# Substitutions in a minibinder against a DUF1566 domain-containing protein

Target, a DUF1566 domain-containing protein from Micrococcaceae: MTNIQIARVIELKPTRLADGLPEERCVRTEEARAALPAGTITIGADDCCAVATGDGTFTDTGLAGSFPADESVVLPAYIVAGPGLPALIPGQNTVLHSQHEADQARDEFYAVDANGALFSWWSDEESSGTFRWVTAGQSEPAQPAFPVIAWC

Starting minibinder, 82 residues: SRLFDRLFDIQRPHIGFGDRSLERYVEWIMKRLERRFAVRKGLDPDDLDLDEDEEDEMEEIFDRRIDAIDRGVREEIRRRNQ

The target site spans strands, loops and a short helix. It mixes acidic residues (Asp46, Asp47, Asp60, Glu71, Asp124, Glu126, Glu140) with hydrophobic ones (Leu63, Phe67, Trp122, Val134). The starting binder meets it mainly through helix 2, assisted by helix 1, the loop between them and helix 3.

All structures and binding effects here are computed and would need confirming by experiment. Each mutant is built from and compared with the working design, the best so far. Substituted residues always belong to the binder.

## Asp19→Asn

Asp19, in helix 2, has no steady contact with the target. Predicted binding is about the same, and the substitution is not kept. Asn19 also finds no partner, which suggests that this charge matters little.

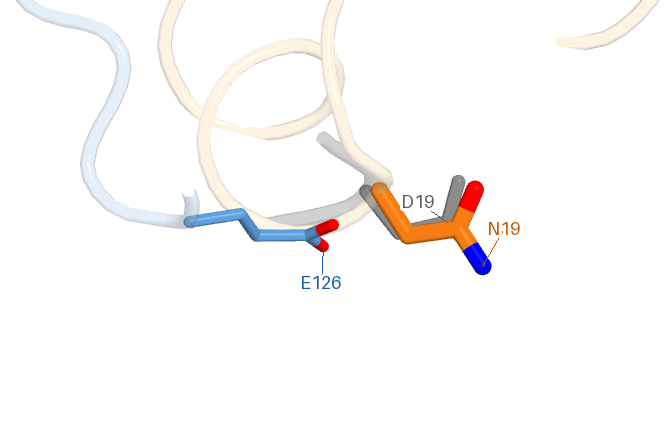
Asp19→Asn near target Glu126, with the old side chain gray, the new one orange and the target blue. The close-ups each come from a single predicted structure, whose polar contacts are dashed; the text goes by what most predictions agree on, which may be fewer bonds.

## Arg24→Glu/Glu76→Pro

Arg24 in helix 2 hydrogen-bonds to target Ser123, while Glu76 in helix 3 sits near the like-charged target Glu140. The mutant is expected to be a weaker binder. In a shifted pose, Glu24 gains backbone hydrogen bonds but lies close to target Asp124 and Glu126. Charge repulsion, or proline disturbing helix 3, could be responsible.

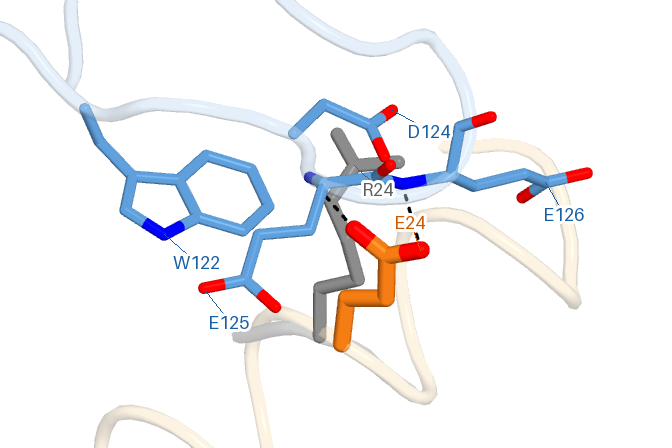
Arg24→Glu with target Trp122, Asp124, Glu125 and Glu126.

## Arg36→Ile

Arg36 in helix 2 forms a salt bridge with target Asp46 and hydrogen-bonds to the backbone of target Glu71 and Ser72. Expected binding hardly changes, so the starting design stays. Ile36 only grazes the target, but the binder shifts and its Tyr25 and Trp28 reach target Val134, perhaps compensating.

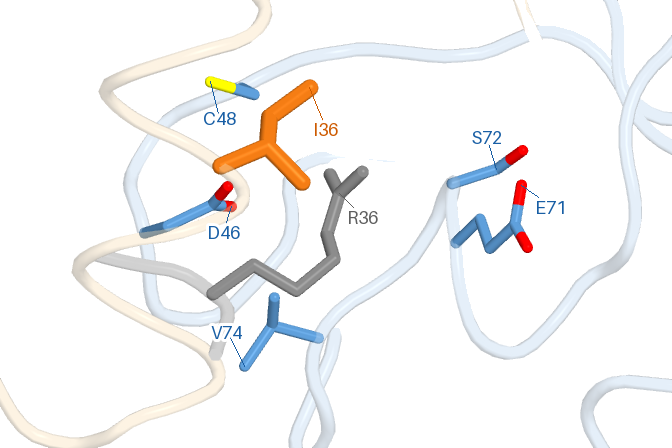
Arg36→Ile with target Asp46, Cys48, Glu71 and Ser72.

## Arg24→Lys/Arg32→Ile/Arg36→Thr/Glu76→Gly

The helix 2 arginines touch target Ser123, Cys48 and Asp46 respectively, and Glu76 neighbors target Glu140. A much weaker binder is expected, with no reliable placement. Removing positive charge from an acidic interface may hurt, as may a flexible glycine in helix 3.

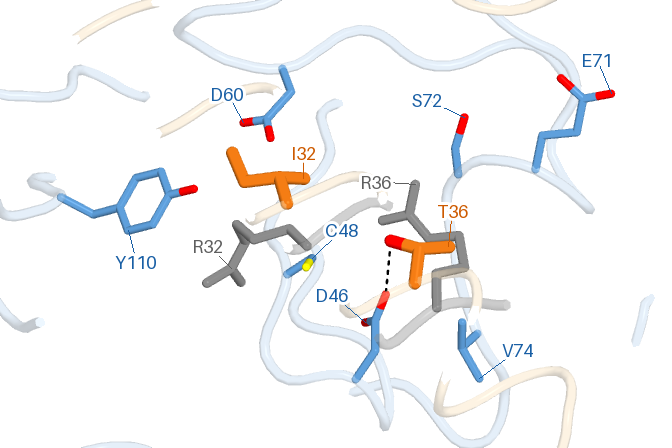
Arg36→Thr/Arg32→Ile with target Asp46, Cys48, Asp60 and Glu71.

## Arg20→Asp

Arg20, early in helix 2, forms a salt bridge with target Glu126. The mutant is expected to bind about equally well and is not adopted. Asp20 makes no lasting contact, so this bridge appears dispensable.

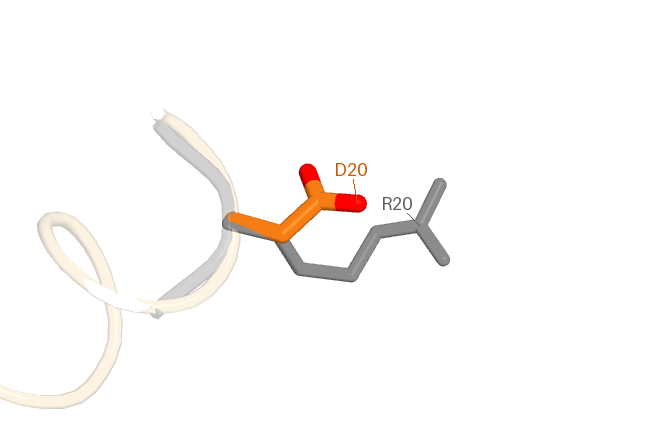
Arg20→Asp, with no target residue near enough to draw.

## Asp19→Phe/Tyr25→Phe/Ile69→Arg/Val73→Ile

In helix 2, Asp19 is free, while Tyr25 hydrogen-bonds to the target's Thr61 backbone and rests against its Trp122. In helix 3, Ile69 contacts target Leu63 and Phe67, and Val73 brushes target Ala64. Predicted binding falls sharply, and the pose becomes uncertain. Losing the tyrosine hydroxyl and bringing a charge to a hydrophobic patch are both plausible causes.

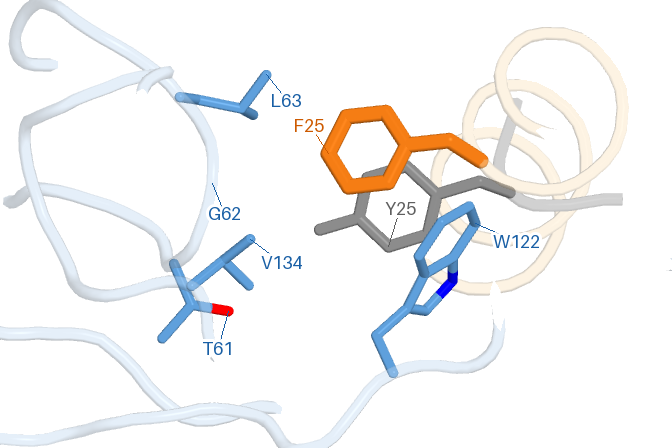
Tyr25→Phe with target Thr61, Gly62 and Trp122.

## Phe17→His

Phe17, in the loop before helix 2, lies against target Trp122, Asp124 and Arg132. This mutant is expected to be a stronger binder and becomes the working design. His17 contacts target Phe131 instead, while binder Arg24 gains a salt bridge to target Asp124 and binder Gln11 a hydrogen bond to target Ser139. A smaller, polar ring may suit this partly charged surface better.

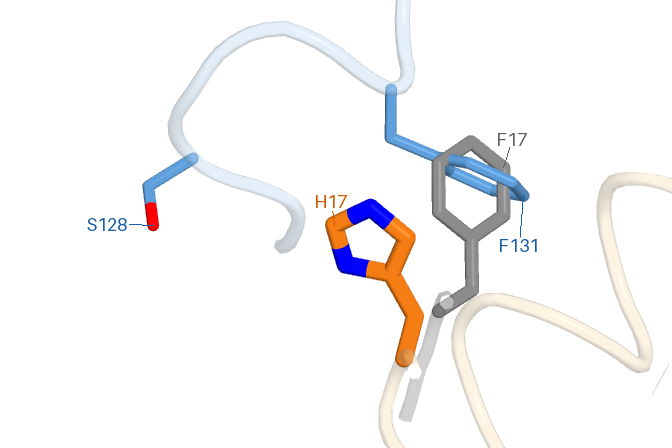
Phe17→His with target Ser128 and Phe131.

## Arg36→Met/Arg65→Asn

Arg36 now pairs with target Asp46 and Asp60, and Arg65 in helix 3 touches target Phe67 and the Glu71 backbone. The expected result is a far weaker binder that cannot be placed with confidence. Since isoleucine is tolerated at 36 in the starting design, lost salt bridges may not be the whole explanation; short, polar asparagine may cover target Phe67 poorly.

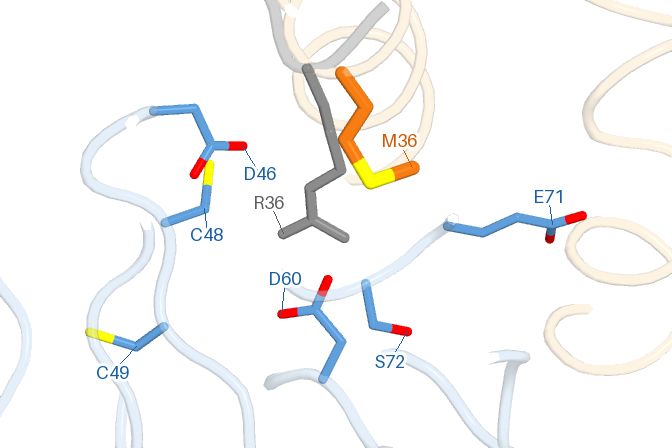
Arg36→Met with target Asp46, Cys48 and Asp60.

## Ile29→Met/Arg40→Glu

In helix 2, Ile29 sits against target Leu63, and Arg40 lightly touches target Asp70, Glu71 and Val74. Binding is predicted to be much weaker, without a dependable pose. Glu40 may be repelled by the nearby acids, although the methionine's effect cannot be separated.

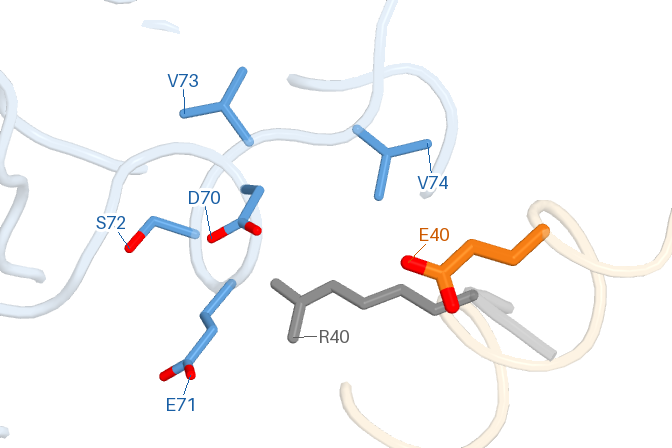
Arg40→Glu with target Asp70, Glu71 and Val74.

## Tyr25→Ile/Ile69→Trp

Tyr25 hydrogen-bonds to the target's Gly62 backbone and nestles against its Trp122, Phe131 and Val134. Ile69 contacts target Leu63 and Phe67. The pair is expected to make a far weaker binder, and no clear pose emerges. Isoleucine lacks tyrosine's ring and hydroxyl, and tryptophan may be too bulky at 69.

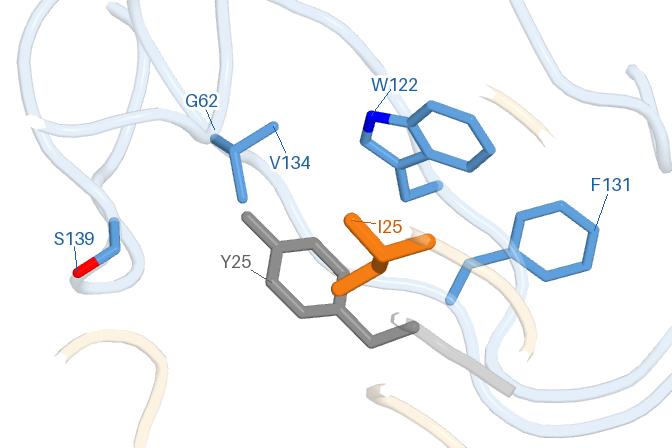
Tyr25→Ile with target Gly62, Trp122, Phe131 and Val134.

## His14→Val/Gly16→Pro

In the binder's loop, His14 touches target Ser139 and Glu140, while Gly16 has no steady partner. A stronger binder is expected, and both substitutions are carried forward. Neither new residue holds a target contact, so local contacts do not explain the gain. Proline may stiffen the loop; the pose shifts, bringing binder Arg32 against target Cys48 and binder Val39 against target Ala45.

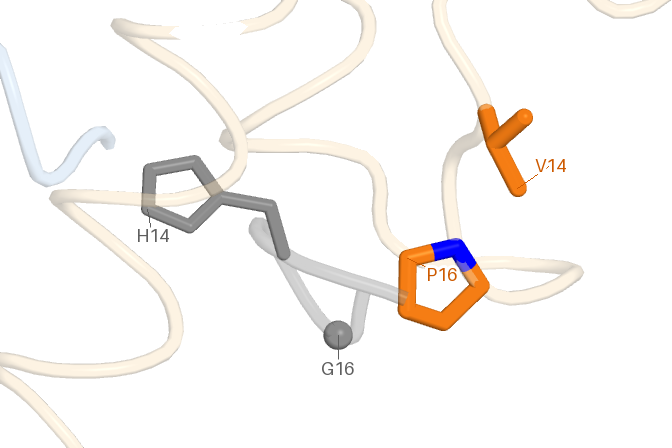
His14→Val/Gly16→Pro, with no target residue near enough to draw.

## Ser21→Glu/Arg36→Ile

Ser21 in helix 2 hydrogen-bonds to the target's Thr130 backbone, and Arg36 bridges to target Asp46 and Asp60. This mutant is expected to be a much weaker binder. Glu21 pairs with target Arg132 but approaches target Asp124, Ile36 touches target Glu71, and binder Arg35 loses its hold on target Asp46 and Asp47. Given the earlier neutral Arg36→Ile, either Glu21 is costly or Arg36 may matter more in this background.

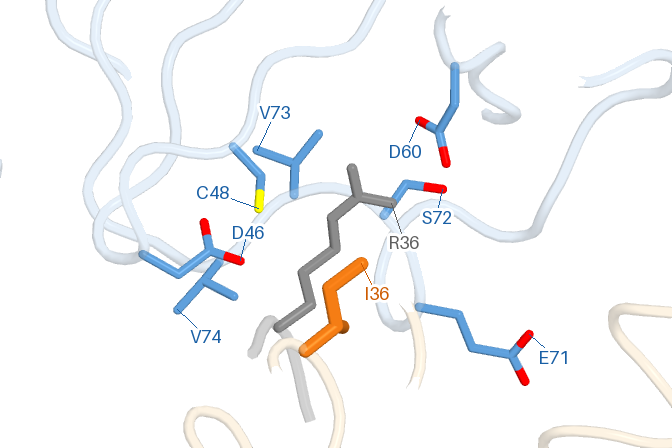
Arg36→Ile with target Asp46, Asp60, Glu71 and Ser72.

## Trp28→Ser/Ile61→Arg/Arg64→His/Arg79→Tyr

Trp28 in helix 2 lies against target Glu108 and Trp122. In helix 3, Ile61 touches target Glu71, Arg64 forms a salt bridge with it, and Arg79 skims target Thr130 and Pro141. Expected binding drops steeply, leaving the placement unresolved. Losing the large indole surface is a likely contributor, as is losing the salt bridge.

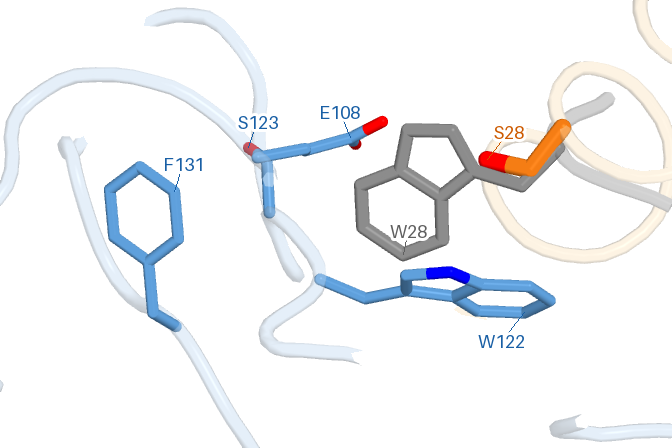
Trp28→Ser with target Glu108, Trp122 and Phe131.

## Ser21→Gln/Tyr25→His/Arg35→Lys/Ala68→Tyr

Ser21 bonds to target Thr130, Tyr25 contacts target Gly62, Trp122 and Phe131, and Arg35 holds target Asp46 and Asp47. Ala68 in helix 3 touches target Leu63. The prediction is a far weaker binder. The pose shifts, Gln21 and Lys35 lack steady contacts, His25 moves to target Leu63, and Tyr68 scarcely reaches target Glu71. Lost helix 2 anchors or extra bulk at 68 could account for this.

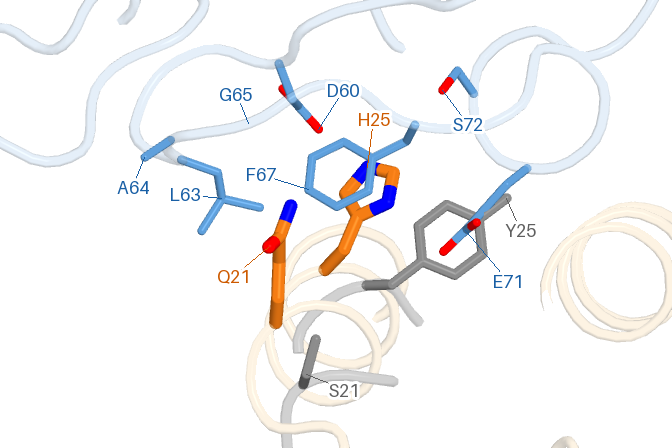
Tyr25→His/Ser21→Gln with target Asp60, Leu63 and Phe67.

## Leu22→Tyr/Ile29→Ser/Gly72→Asn/Glu76→Met

Leu22 and Ile29 in helix 2 meet target Phe131 and Leu63 respectively. In helix 3, Gly72 grazes target Ser139, and Glu76 rests against target Thr130 and Phe131. The mutant is expected to bind much more weakly and has no trustworthy pose. Serine probably gives up hydrophobic contact, while larger residues at 22 and 72 may crowd the interface.

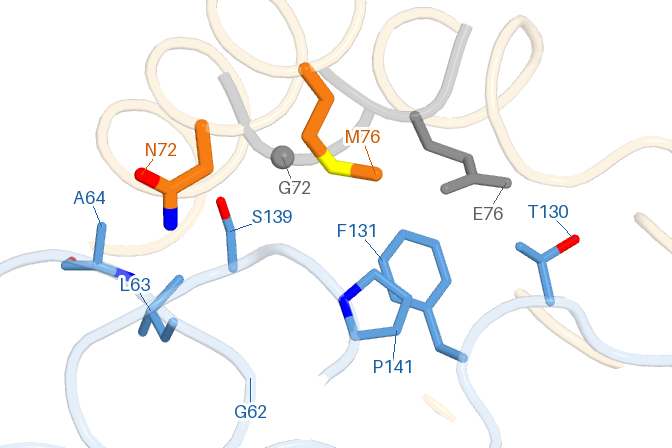
Glu76→Met/Gly72→Asn with target Thr130, Phe131 and Ser139.

## Arg40→Lys/Arg65→Ile/Ile69→Ala/Arg80→Lys

Arg40 hydrogen-bonds to the target's Asp70 backbone. Along helix 3, Arg65 contacts target Phe67 and Glu71, Ile69 now only brushes target Leu63, and Arg80 bonds to target Thr130. The combination is expected to be a stronger binder, and all four substitutions enter the working design.

Lys40 keeps the backbone bond, Ile65 lies against target Phe67, Ala69 lightly touches the same patch, and Lys80 forms a salt bridge with target Glu140. In the shifted pose, binder Pro16 meets target Pro141 and binder His17 hydrogen-bonds to target Arg132. Smaller nonpolar side chains may let helix 3 settle better, but no single substitution can be credited.

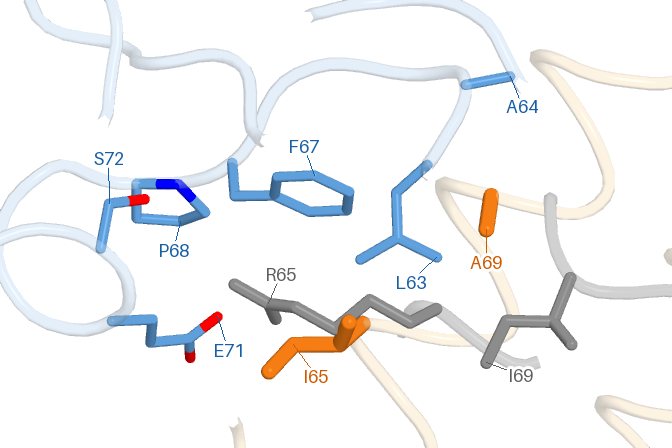
Arg65→Ile/Ile69→Ala with target Leu63, Ala64, Phe67 and Glu71.

## His17→Leu/Ala68→Thr

His17 hydrogen-bonds to target Arg132, and Ala68 sits against target Phe67. A far weaker binder is expected. Both replacements touch the same partners, but Leu17 cannot make the side-chain hydrogen bond, and binder Trp28 loses its bond to target Glu108 and its contact with target Val134. Lost polarity at 17 or a branched side chain at 68 may unsettle the fit.

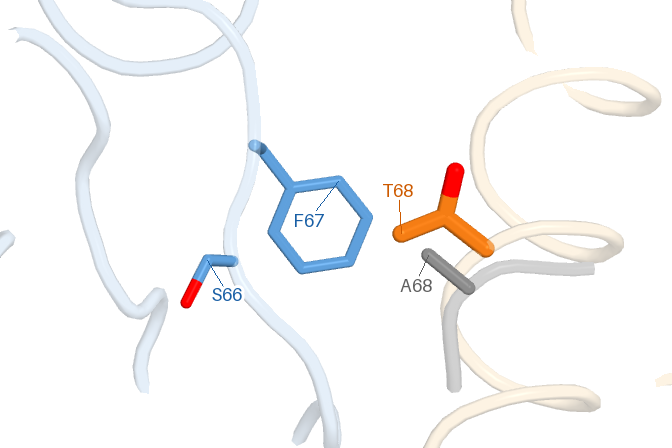
Ala68→Thr with target Ser66 and Phe67.

## Asp9→Ala/Ile15→Val

Asp9 in helix 1 has no stable target contact, and Ile15 in the loop just reaches target Ser139. The mutant is expected to be a much weaker binder. Neither new residue engages the target, so direct contacts do not explain the loss. Farther away, binder Trp28 and Arg32 lose hydrogen bonds to target Glu108 and Thr61, suggesting an indirect effect.

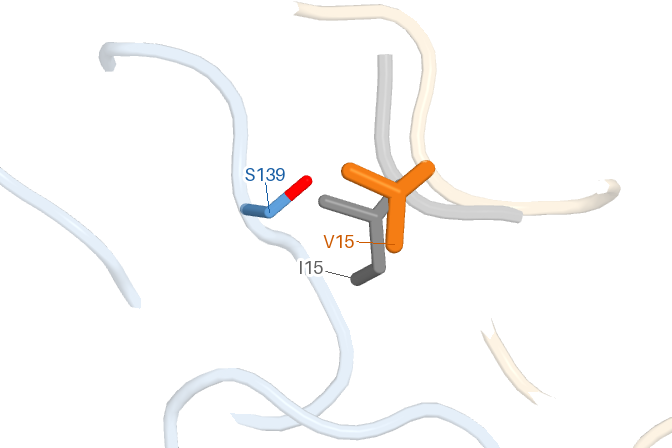
Ile15→Val with target Ser139.

## Gln11→Glu/Arg24→Gln/Arg32→Met/Glu76→Lys

Gln11 in helix 1 hydrogen-bonds to target Ser139, Arg24 and Arg32 pair with target Glu125 and Asp60, and Glu76 bonds to the backbone of target Ser139 and Glu140. Predicted binding is far weaker, with no well-defined complex. Losing the arginines' salt bridges and the backbone bonds may outweigh any relief of repulsion near target Glu140.

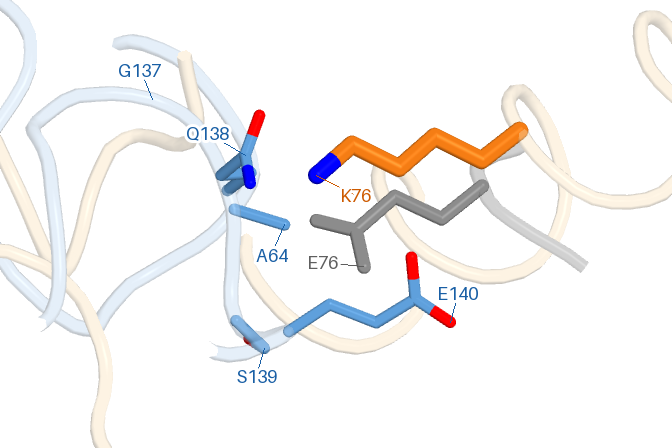
Glu76→Lys with target Gln138, Ser139 and Glu140.

## The final design and what the target wants

The best design carries His14→Val/Gly16→Pro/Phe17→His/Arg40→Lys/Arg65→Ile/Ile69→Ala/Arg80→Lys. It is expected to be a far stronger binder than the starting design, and its interface is modelled with confidence.

Final sequence: SRLFDRLFDIQRPVIPHGDRSLERYVEWIMKRLERRFAVKKGLDPDDLDLDEDEEDEMEEIFDRIIDAADRGVREEIRRKNQ

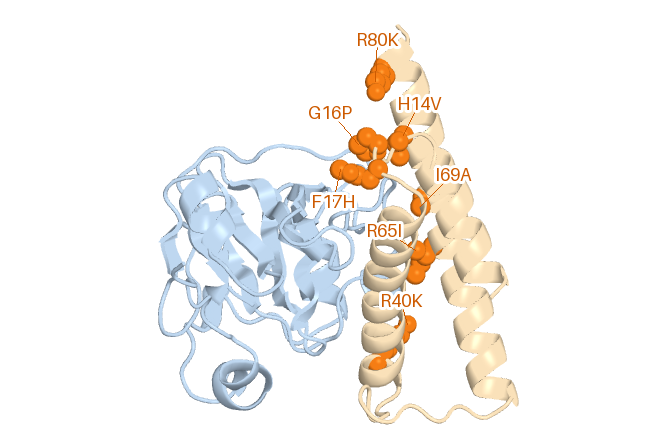
The final complex, with the target pale blue, the binder pale orange and the substituted side chains as orange spheres.

The predictions favor a helix 2 that combines hydrophobic and basic side chains. Binder Tyr25 and Trp28 cover target Trp122 and Val134, and binder Ile29 meets target Leu63. Binder Arg24, Arg32, Arg35 and Arg36 pair with target acids, and Lys40 bonds to the target backbone. Not every salt bridge appears necessary, since Arg20 and Arg36 are each replaceable in the starting design.

In the binder's loop, they favor histidine at 17, the only gain isolated to one substitution, along with Val14 and Pro16 as a pair. On helix 3, they favor compact nonpolar residues at 65, 68 and 69 facing target Phe67, with Glu76 and Lys80 engaging the target's loop around Glu140.

The predictions disfavor acids at binder positions 21, 24 and 40, replacement of Tyr25, Trp28, Ile29 or Glu76, and large side chains at 68 or 69. These cautions come from combined substitutions, so each is tentative for any one position.